# Design review: an antibody Fv against malonate decarboxylase subunit gamma

## The starting design and how it sits

The starting design is an antibody Fv modelled against the gamma subunit of biotin-independent malonate decarboxylase, or possibly one domain of it. Every structure and binding effect described here is computed, not measured.

Target: MSLPLRSLLDALFPRGHDVAVEDSVLTGTASTDDGEVTVIGTADKLEVGVDHALALAETVLASTAAHPHRPIVMLVDTAGQRLARRDELLGINGCFAHLAQTLDLARRRGARLVTLGYGESVSGGCG

Starting design: VH: EVKLVESGGGLVAPGGSLKLSCAASGFDFDLNEMSWVRQTPEKRLEWVAYISPGSKDIYYPDTVKGRFTISRDNAKNTLYLQMSSLKSEDTAIYYCIRNGLFSAYWGQGTTLTVSS VL: DVLMTQTPLSLPVSLGDQASISCRSSQTLLSLFGSNYLEWYLQKPGQSPKLLIYRASNRASGVPDRFSGSGSGTDFTLKISRVEAEDLGVYYCFQTFSYPRTFGGGTKLEIK

In silico complex, binder last:
Amino acid sequence: MSLPLRSLLDALFPRGHDVAVEDSVLTGTASTDDGEVTVIGTADKLEVGVDHALALAETVLASTAAHPHRPIVMLVDTAGQRLARRDELLGINGCFAHLAQTLDLARRRGARLVTLGYGESVSGGCG
Amino acid sequence: EVKLVESGGGLVAPGGSLKLSCAASGFDFDLNEMSWVRQTPEKRLEWVAYISPGSKDIYYPDTVKGRFTISRDNAKNTLYLQMSSLKSEDTAIYYCIRNGLFSAYWGQGTTLTVSS
Amino acid sequence: DVLMTQTPLSLPVSLGDQASISCRSSQTLLSLFGSNYLEWYLQKPGQSPKLLIYRASNRASGVPDRFSGSGSGTDFTLKISRVEAEDLGVYYCFQTFSYPRTFGGGTKLEIK
Repeated sequence: MSLPLRSLLDALFPRGHDVAVEDSVLTGTASTDDGEVTVIGTADKLEVGVDHALALAETVLASTAAHPHRPIVMLVDTAGQRLARRDELLGINGCFAHLAQTLDLARRRGARLVTLGYGESVSGGCG
Repeated sequence: EVKLVESGGGLVAPGGSLKLSCAASGFDFDLNEMSWVRQTPEKRLEWVAYISPGSKDIYYPDTVKGRFTISRDNAKNTLYLQMSSLKSEDTAIYYCIRNGLFSAYWGQGTTLTVSS
Repeated sequence: DVLMTQTPLSLPVSLGDQASISCRSSQTLLSLFGSNYLEWYLQKPGQSPKLLIYRASNRASGVPDRFSGSGSGTDFTLKISRVEAEDLGVYYCFQTFSYPRTFGGGTKLEIK
């Protein structure tokens, strides 16, 4: 059973969120009990193109530059998709290469990456 | 269809205050960044305020910082610009903008005239 | 602040001509990933501005392919391959690379 994206954001970030959604790409921040997090992600079974991947990577880079230790939460729409494993998203082709390099840079500088699948099932957790 | 309708413009004396409104429809307002941009009588365009979807990030240029306040009411799908200590150089058409990564939509504008 | 300089200020053309408008920024608009945060807008007479090009070279939805954007870093060009009457108006470049976000002074495309 899929959750509406607004309902998902409200449920994941009850202390508040500040996430923009355009062309099924999510970028922004949210508040948690442990502080602010950077939010990136995809919705609506998006087939990620170059422009989408660049927008996500630019958000991670800006987060890393301004807040090197801020966690990065990546939301992945798993409803009816092959995107059940985050390793496949990060390493599968050249249009994700910049995103993968930027996430690796963020991780090396102390940011924590948390990937959450949602859609027909919502899964969460660190690592 | 995206629709942005500004209101609240008018004639104000220098030093006065005015609040602009922008009614938004046709998109998920609470999931979109918004901005105000003004166009002077000389046709120059000037960005004057930005607000993130949840109001956590707000930016102004130095020309209006401390005098203008952008805000939003996501329950009412409405963007606001509170202006105070108005100067003659604030005379302009004020546009409500839905700005995004891949698109931008502008309202029709509302006119502010600051004149003694 | 990033200064945006457009040339020419006025560009008289005949319908069917090719037109070229230049925009220069006082600082680079090129991100580490090769995206140039430069937009082009057209304001037709009596209308609000409308987005033509985002990230220097990407046409916004519904924009005809006779419009193309090019350039990188500090030098950008908007080209119109065959000017039509609906293309007349004022063109603005706009940088979104740094705050405050700033516009060029405009280029008026008008009939000779």

Binder residues carry H: for the heavy chain or L: for the light chain, and target residues have no prefix. Numbering runs sequentially along each chain, without an antibody scheme.

The heavy chain follows the target from D18 to D23. CDR-H2 gathers around D18, H:L31 pairs backbone to backbone with V21, and CDR-H3 hydrogen-bonds to E22. H:D28 and H:D30 form salt bridges with R6. The light chain covers a helix, with CDR-L1 around A57, E58 and L61 and L:R55 paired with D51. This design is the first running best, and each variant is made from and compared with the running best of the moment.

## The strand edge and the helix at E58

H:L31V is predicted to impair binding severely. The leucine rests against V21 while their backbones hydrogen-bond, and with valine the complex cannot be placed reliably. A shorter side chain that branches next to the backbone may fit this pairing poorly.

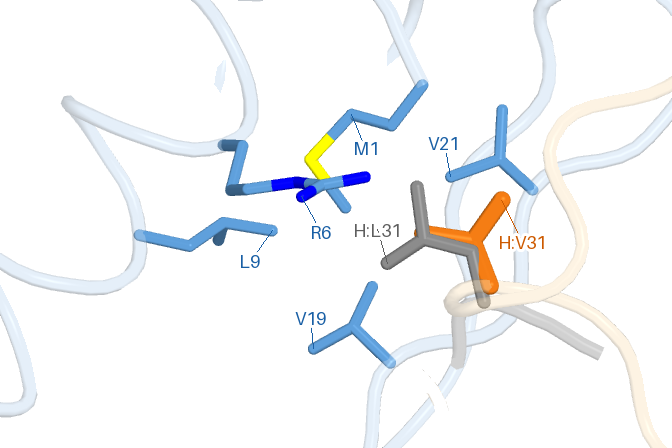
H:L31V with target M1, R6, L9, V19 and V21, showing the old side chain in gray, the new in orange and the target residues in blue. Here and below, any dashes link polar atoms that lie close in one sampled model; only those that persist from model to model count as bonds in the text.

For H:G54P, the predicted effect is strongly negative. The glycine backbone hydrogen-bonds to D18, whereas the variant has no dependable bound structure. Proline lacks an amide hydrogen and restricts the backbone, and either could disrupt this part of CDR-H2.

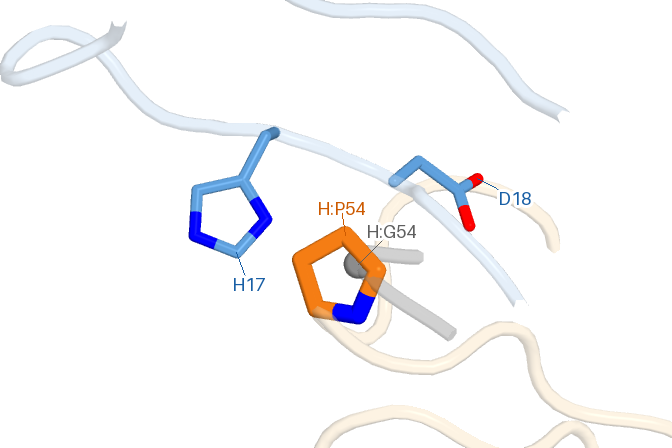
H:G54P beside target H17 and D18.

With L:Y37H, predicted binding is stronger. The tyrosine simply lies against E58, while histidine hydrogen-bonds to it. The smaller ring probably places a donor where the carboxylate can use it. This variant becomes the running best.

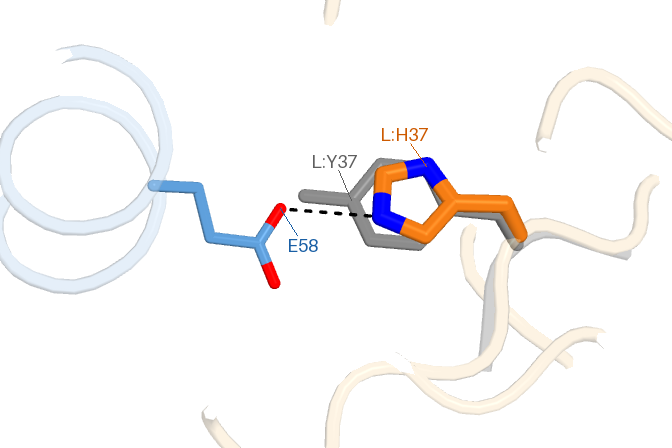
L:Y37H beside target E58.

## The acidic patch from D18 to D23

Together, H:E33D, H:S103T and L:S31A leave predicted binding about the same. H:D33 brings a negative charge close to E22, and L:A31 gives up the serine's hydrogen bond to E58. CDR-H3 lets go of E22, with H:T103 and H:L101 bonding to D23 instead. Gains and losses may cancel, and the edits are not kept.

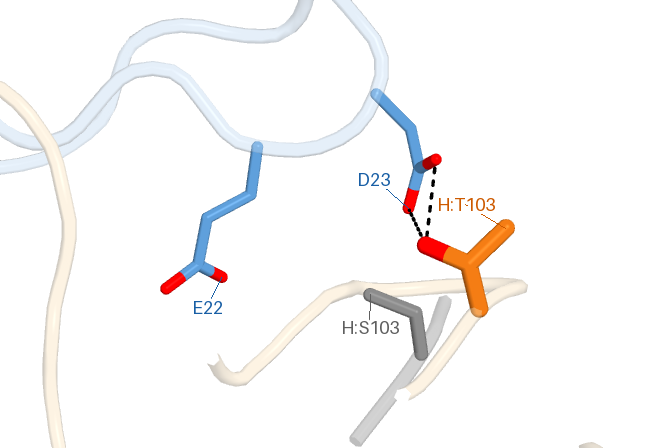
H:S103T with target E22 and D23.

H:G100N is expected to hurt badly. The glycine only grazes E22, yet the asparagine variant yields no trustworthy pose. So slight a contact does not explain the loss, and the running best stands.

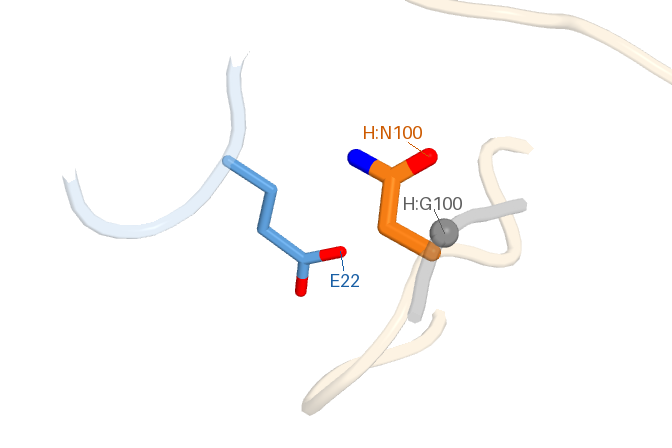
H:G100N near target E22.

H:K56V makes little predicted difference and is not adopted. The lysine has a salt bridge to E36, a hydrogen bond to S31 and a backbone hydrogen bond to D18. Valine retains only the packing against D18, which suggests that those polar links add little, perhaps because water competes for them.

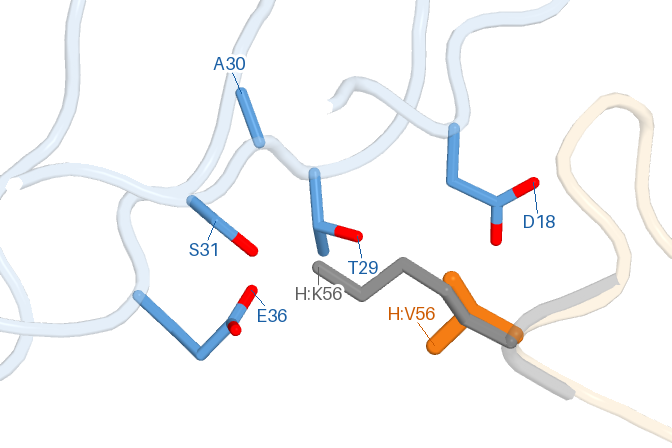
H:K56V with target D18, T29, A30, S31 and E36.

The combination of H:D28G, H:L31F and H:F102L has a roughly neutral predicted effect. H:G28 loses the salt bridge to R6, while H:F31 preserves the V21 pairing and reaches R6 and L9. H:L102 covers less of the target than phenylalanine does, and its backbone bond moves from E22 to D23. Added packing in CDR-H1 may offset the losses, but no edit is isolated and none is kept.

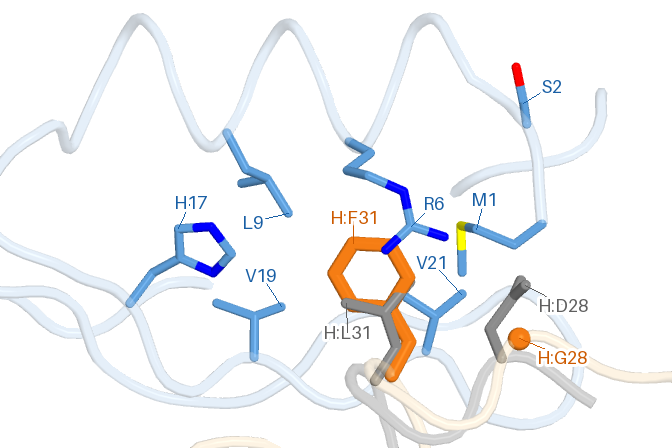
H:L31F and H:D28G with target M1, S2, R6, L9, H17, V19 and V21.

The modelled interface improves with H:E33K. The glutamate hardly reaches A20, whereas lysine lies along A20 and E22 and forms a salt bridge with E22. The backbone bond of H:L101 shifts to D23, and H:F102 releases E22. Reversing a charge beside this acidic patch is the likely benefit, and the edit joins the running best.

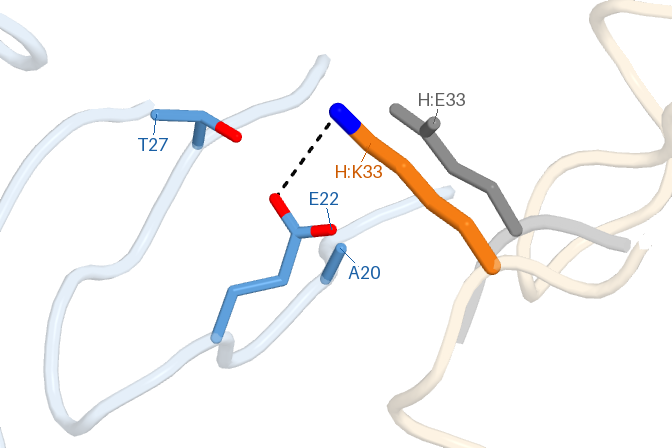
H:E33K with target A20, E22 and T27.

## The helical face under the light chain

Predicted binding is far weaker with H:P53I, L:F33L and L:R55F. In the running best, H:P53 sits on V19 and A20, L:F33 covers L54, A57, E58, L61 and H98, and L:R55 pairs with D51. The variant has no reliable placement. Losing the proline's rigidity, the aromatic surface or the positive charge could each matter, and their effects cannot be separated.

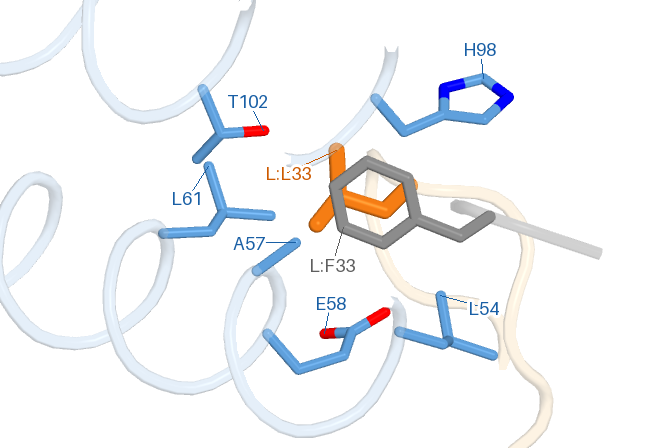
L:F33L with target L54, A57, E58, L61, H98 and T102.

L:H37K is expected neither to help nor to hurt. A salt bridge replaces the hydrogen bond to E58, with small contact changes in the heavy chain. A well-placed donor appears sufficient here without a full charge, and histidine stays.

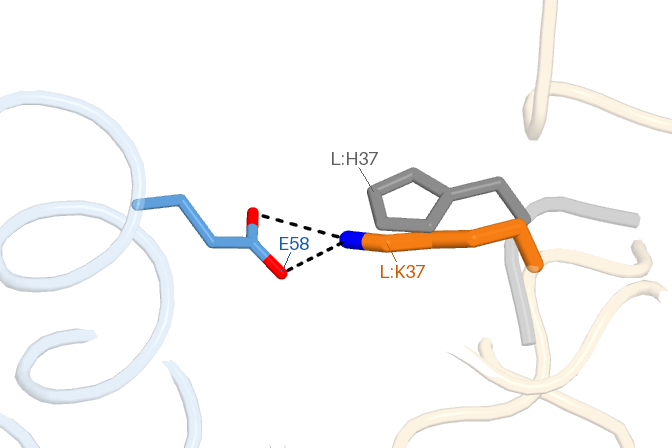
L:H37K beside target E58.

## The strand surface under CDR-H2 and CDR-H3

With H:N32I, H:G54D and H:L101F, the modelled interface deteriorates. H:I32, like the asparagine, scarcely meets V21, and H:F101 trades packing against D23 for T27. H:D54 keeps the backbone bond to D18 and gains a salt bridge to R6, but H:D30 loses its own, and the new carboxylate sits close to D18. That repulsion is a plausible cost, though the variant does not single it out.

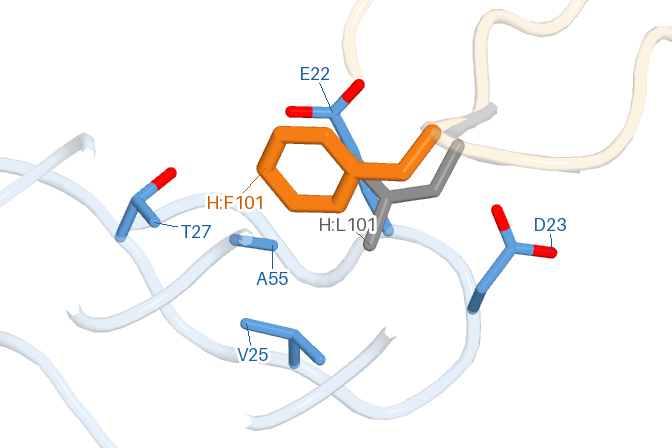
H:L101F with target E22, D23, V25, T27 and A55.

H:S52Y is predicted to impair binding. Tyrosine gives up the serine's hydrogen bond to D18, lies over D18 and A20, and bonds to T27. The backbones of H:S55 and H:D57 also gain bonds to D18. The added contacts bring no net benefit, possibly because a small hydroxyl side chain suits D18 better than a bulky ring.

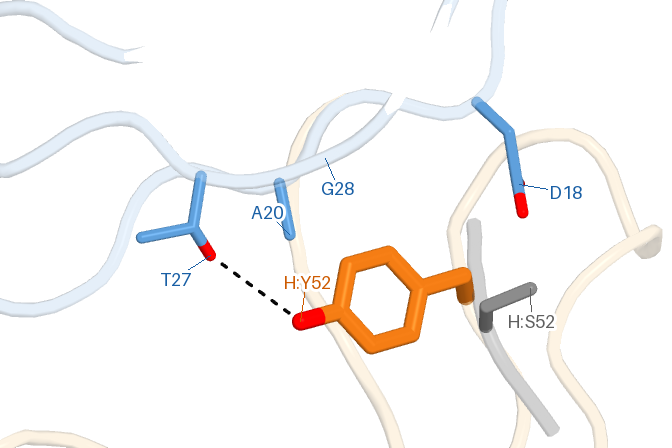
H:S52Y with target D18, A20, T27 and G28.

Predicted binding is essentially unchanged by H:S55V. Both side chains remain at the fringe of D18, so the position probably contributes little. H:S103 picks up a hydrogen bond to D23 without evident gain, and the edit is dropped.

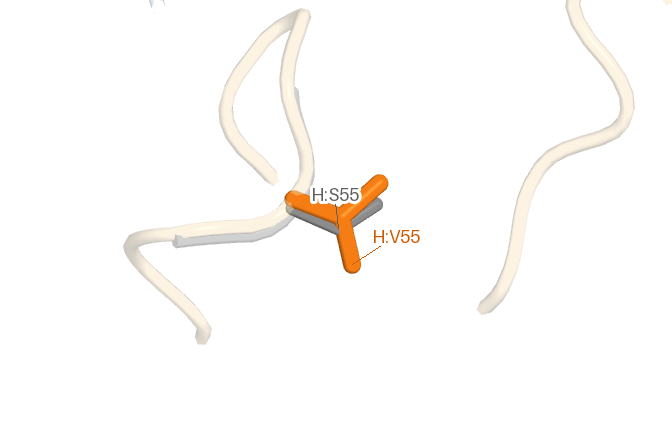
H:S55V, with no target residue close enough to be drawn.

For H:L101Y, the predicted effect is about neutral. Leucine contacts E22, D23, V25 and A55, while tyrosine leans toward L54, A55 and E58 and hydrogen-bonds to E58. The CDR-H3 backbone bonds return to E22, and H:K33 loses its salt bridge there. This looks like an even exchange, and leucine remains.

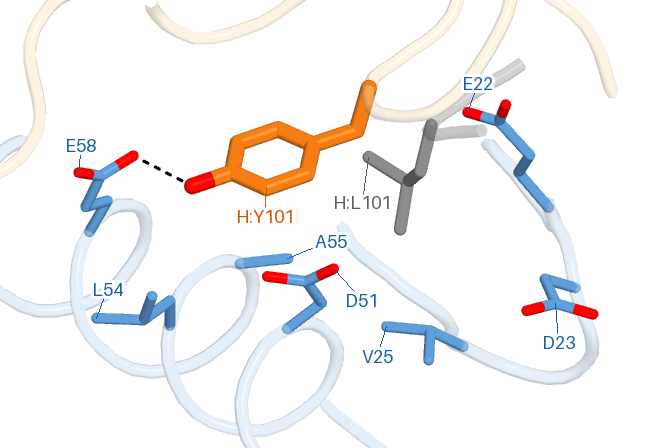
H:L101Y with target E22, D23, V25, D51, L54, A55 and E58.

## The D23 loop and the helix around L61

H:G100N, L:L32E and L:F33I together are predicted to improve binding, and all are carried forward. H:N100 packs against E22 and D23, which glycine only brushes. L:E32 largely withdraws from L61, and L:I33 keeps the helix contacts at L54, A57, E58 and L61 but loses H98.

H:G100N alone is strongly unfavorable in the earlier design, so its effect appears to depend on context. The difference could come from H:K33, now present beside E22, or from the light-chain edits. No single edit can take the credit.

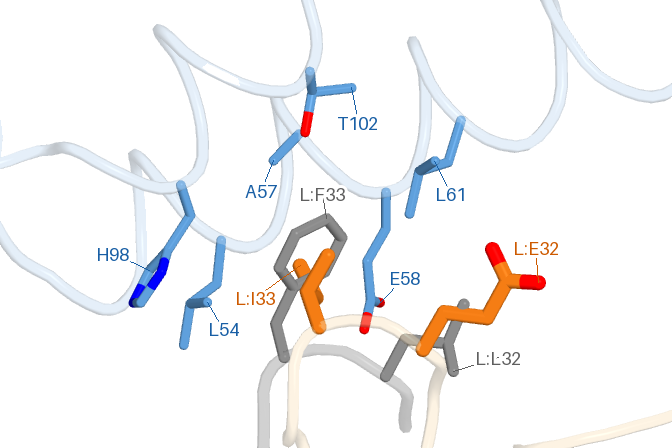
L:F33I and L:L32E with target L54, A57, E58, L61, H98 and T102.

## What this target wants from a binder

The overall best design carries H:E33K, H:G100N, L:L32E, L:F33I and L:Y37H. Its predicted binding is far stronger than that of the start, and its interface is modelled with confidence.

Final design: VH: EVKLVESGGGLVAPGGSLKLSCAASGFDFDLNKMSWVRQTPEKRLEWVAYISPGSKDIYYPDTVKGRFTISRDNAKNTLYLQMSSLKSEDTAIYYCIRNNLFSAYWGQGTTLTVSS VL: DVLMTQTPLSLPVSLGDQASISCRSSQTLLSEIGSNHLEWYLQKPGQSPKLLIYRASNRASGVPDRFSGSGSGTDFTLKISRVEAEDLGVYYCFQTFSYPRTFGGGTKLEIK

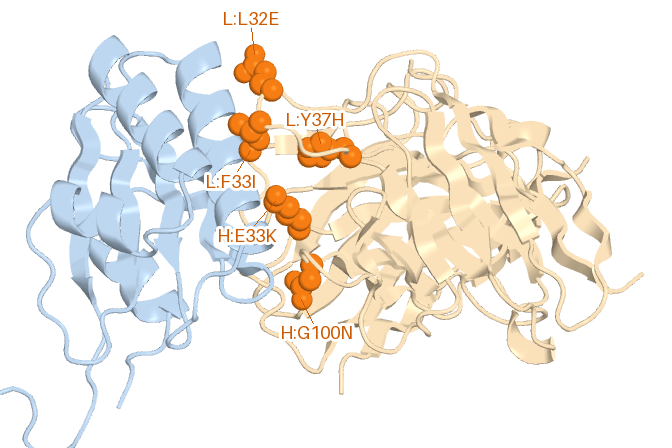
The whole final complex, with the target in pale blue, the binder in pale orange and the side chains that differ from the start as orange spheres.

The predictions favor meeting this acidic surface with donors and well-placed positive charges. The clearest cases are lysine at H:33 for E22 and histidine or lysine at L:37 for E58. The salt bridges from L:R55 to D51 and from H:D30 to R6 persist, though neither is tested alone, while the one from H:K56 to E36 seems dispensable.

Along the strand, they favor leucine at H:31 with its backbone paired to V21, and phenylalanine is tolerated there in combination. Small residues at H:52 and H:54 suit D18, with H:P53 lying over V19 and A20. Hydrophobic side chains at H:101 and H:102 span the D23 loop and the helix, and another at L:33 covers the helix from L54 to L61.

They disfavor valine at H:31, tyrosine at H:52, proline at H:54 and, less certainly, added negative charge beside D18. H:P53I, L:F33L and L:R55F are unfavorable as a set, and asparagine at H:100 is supported only alongside the other edits of the final design.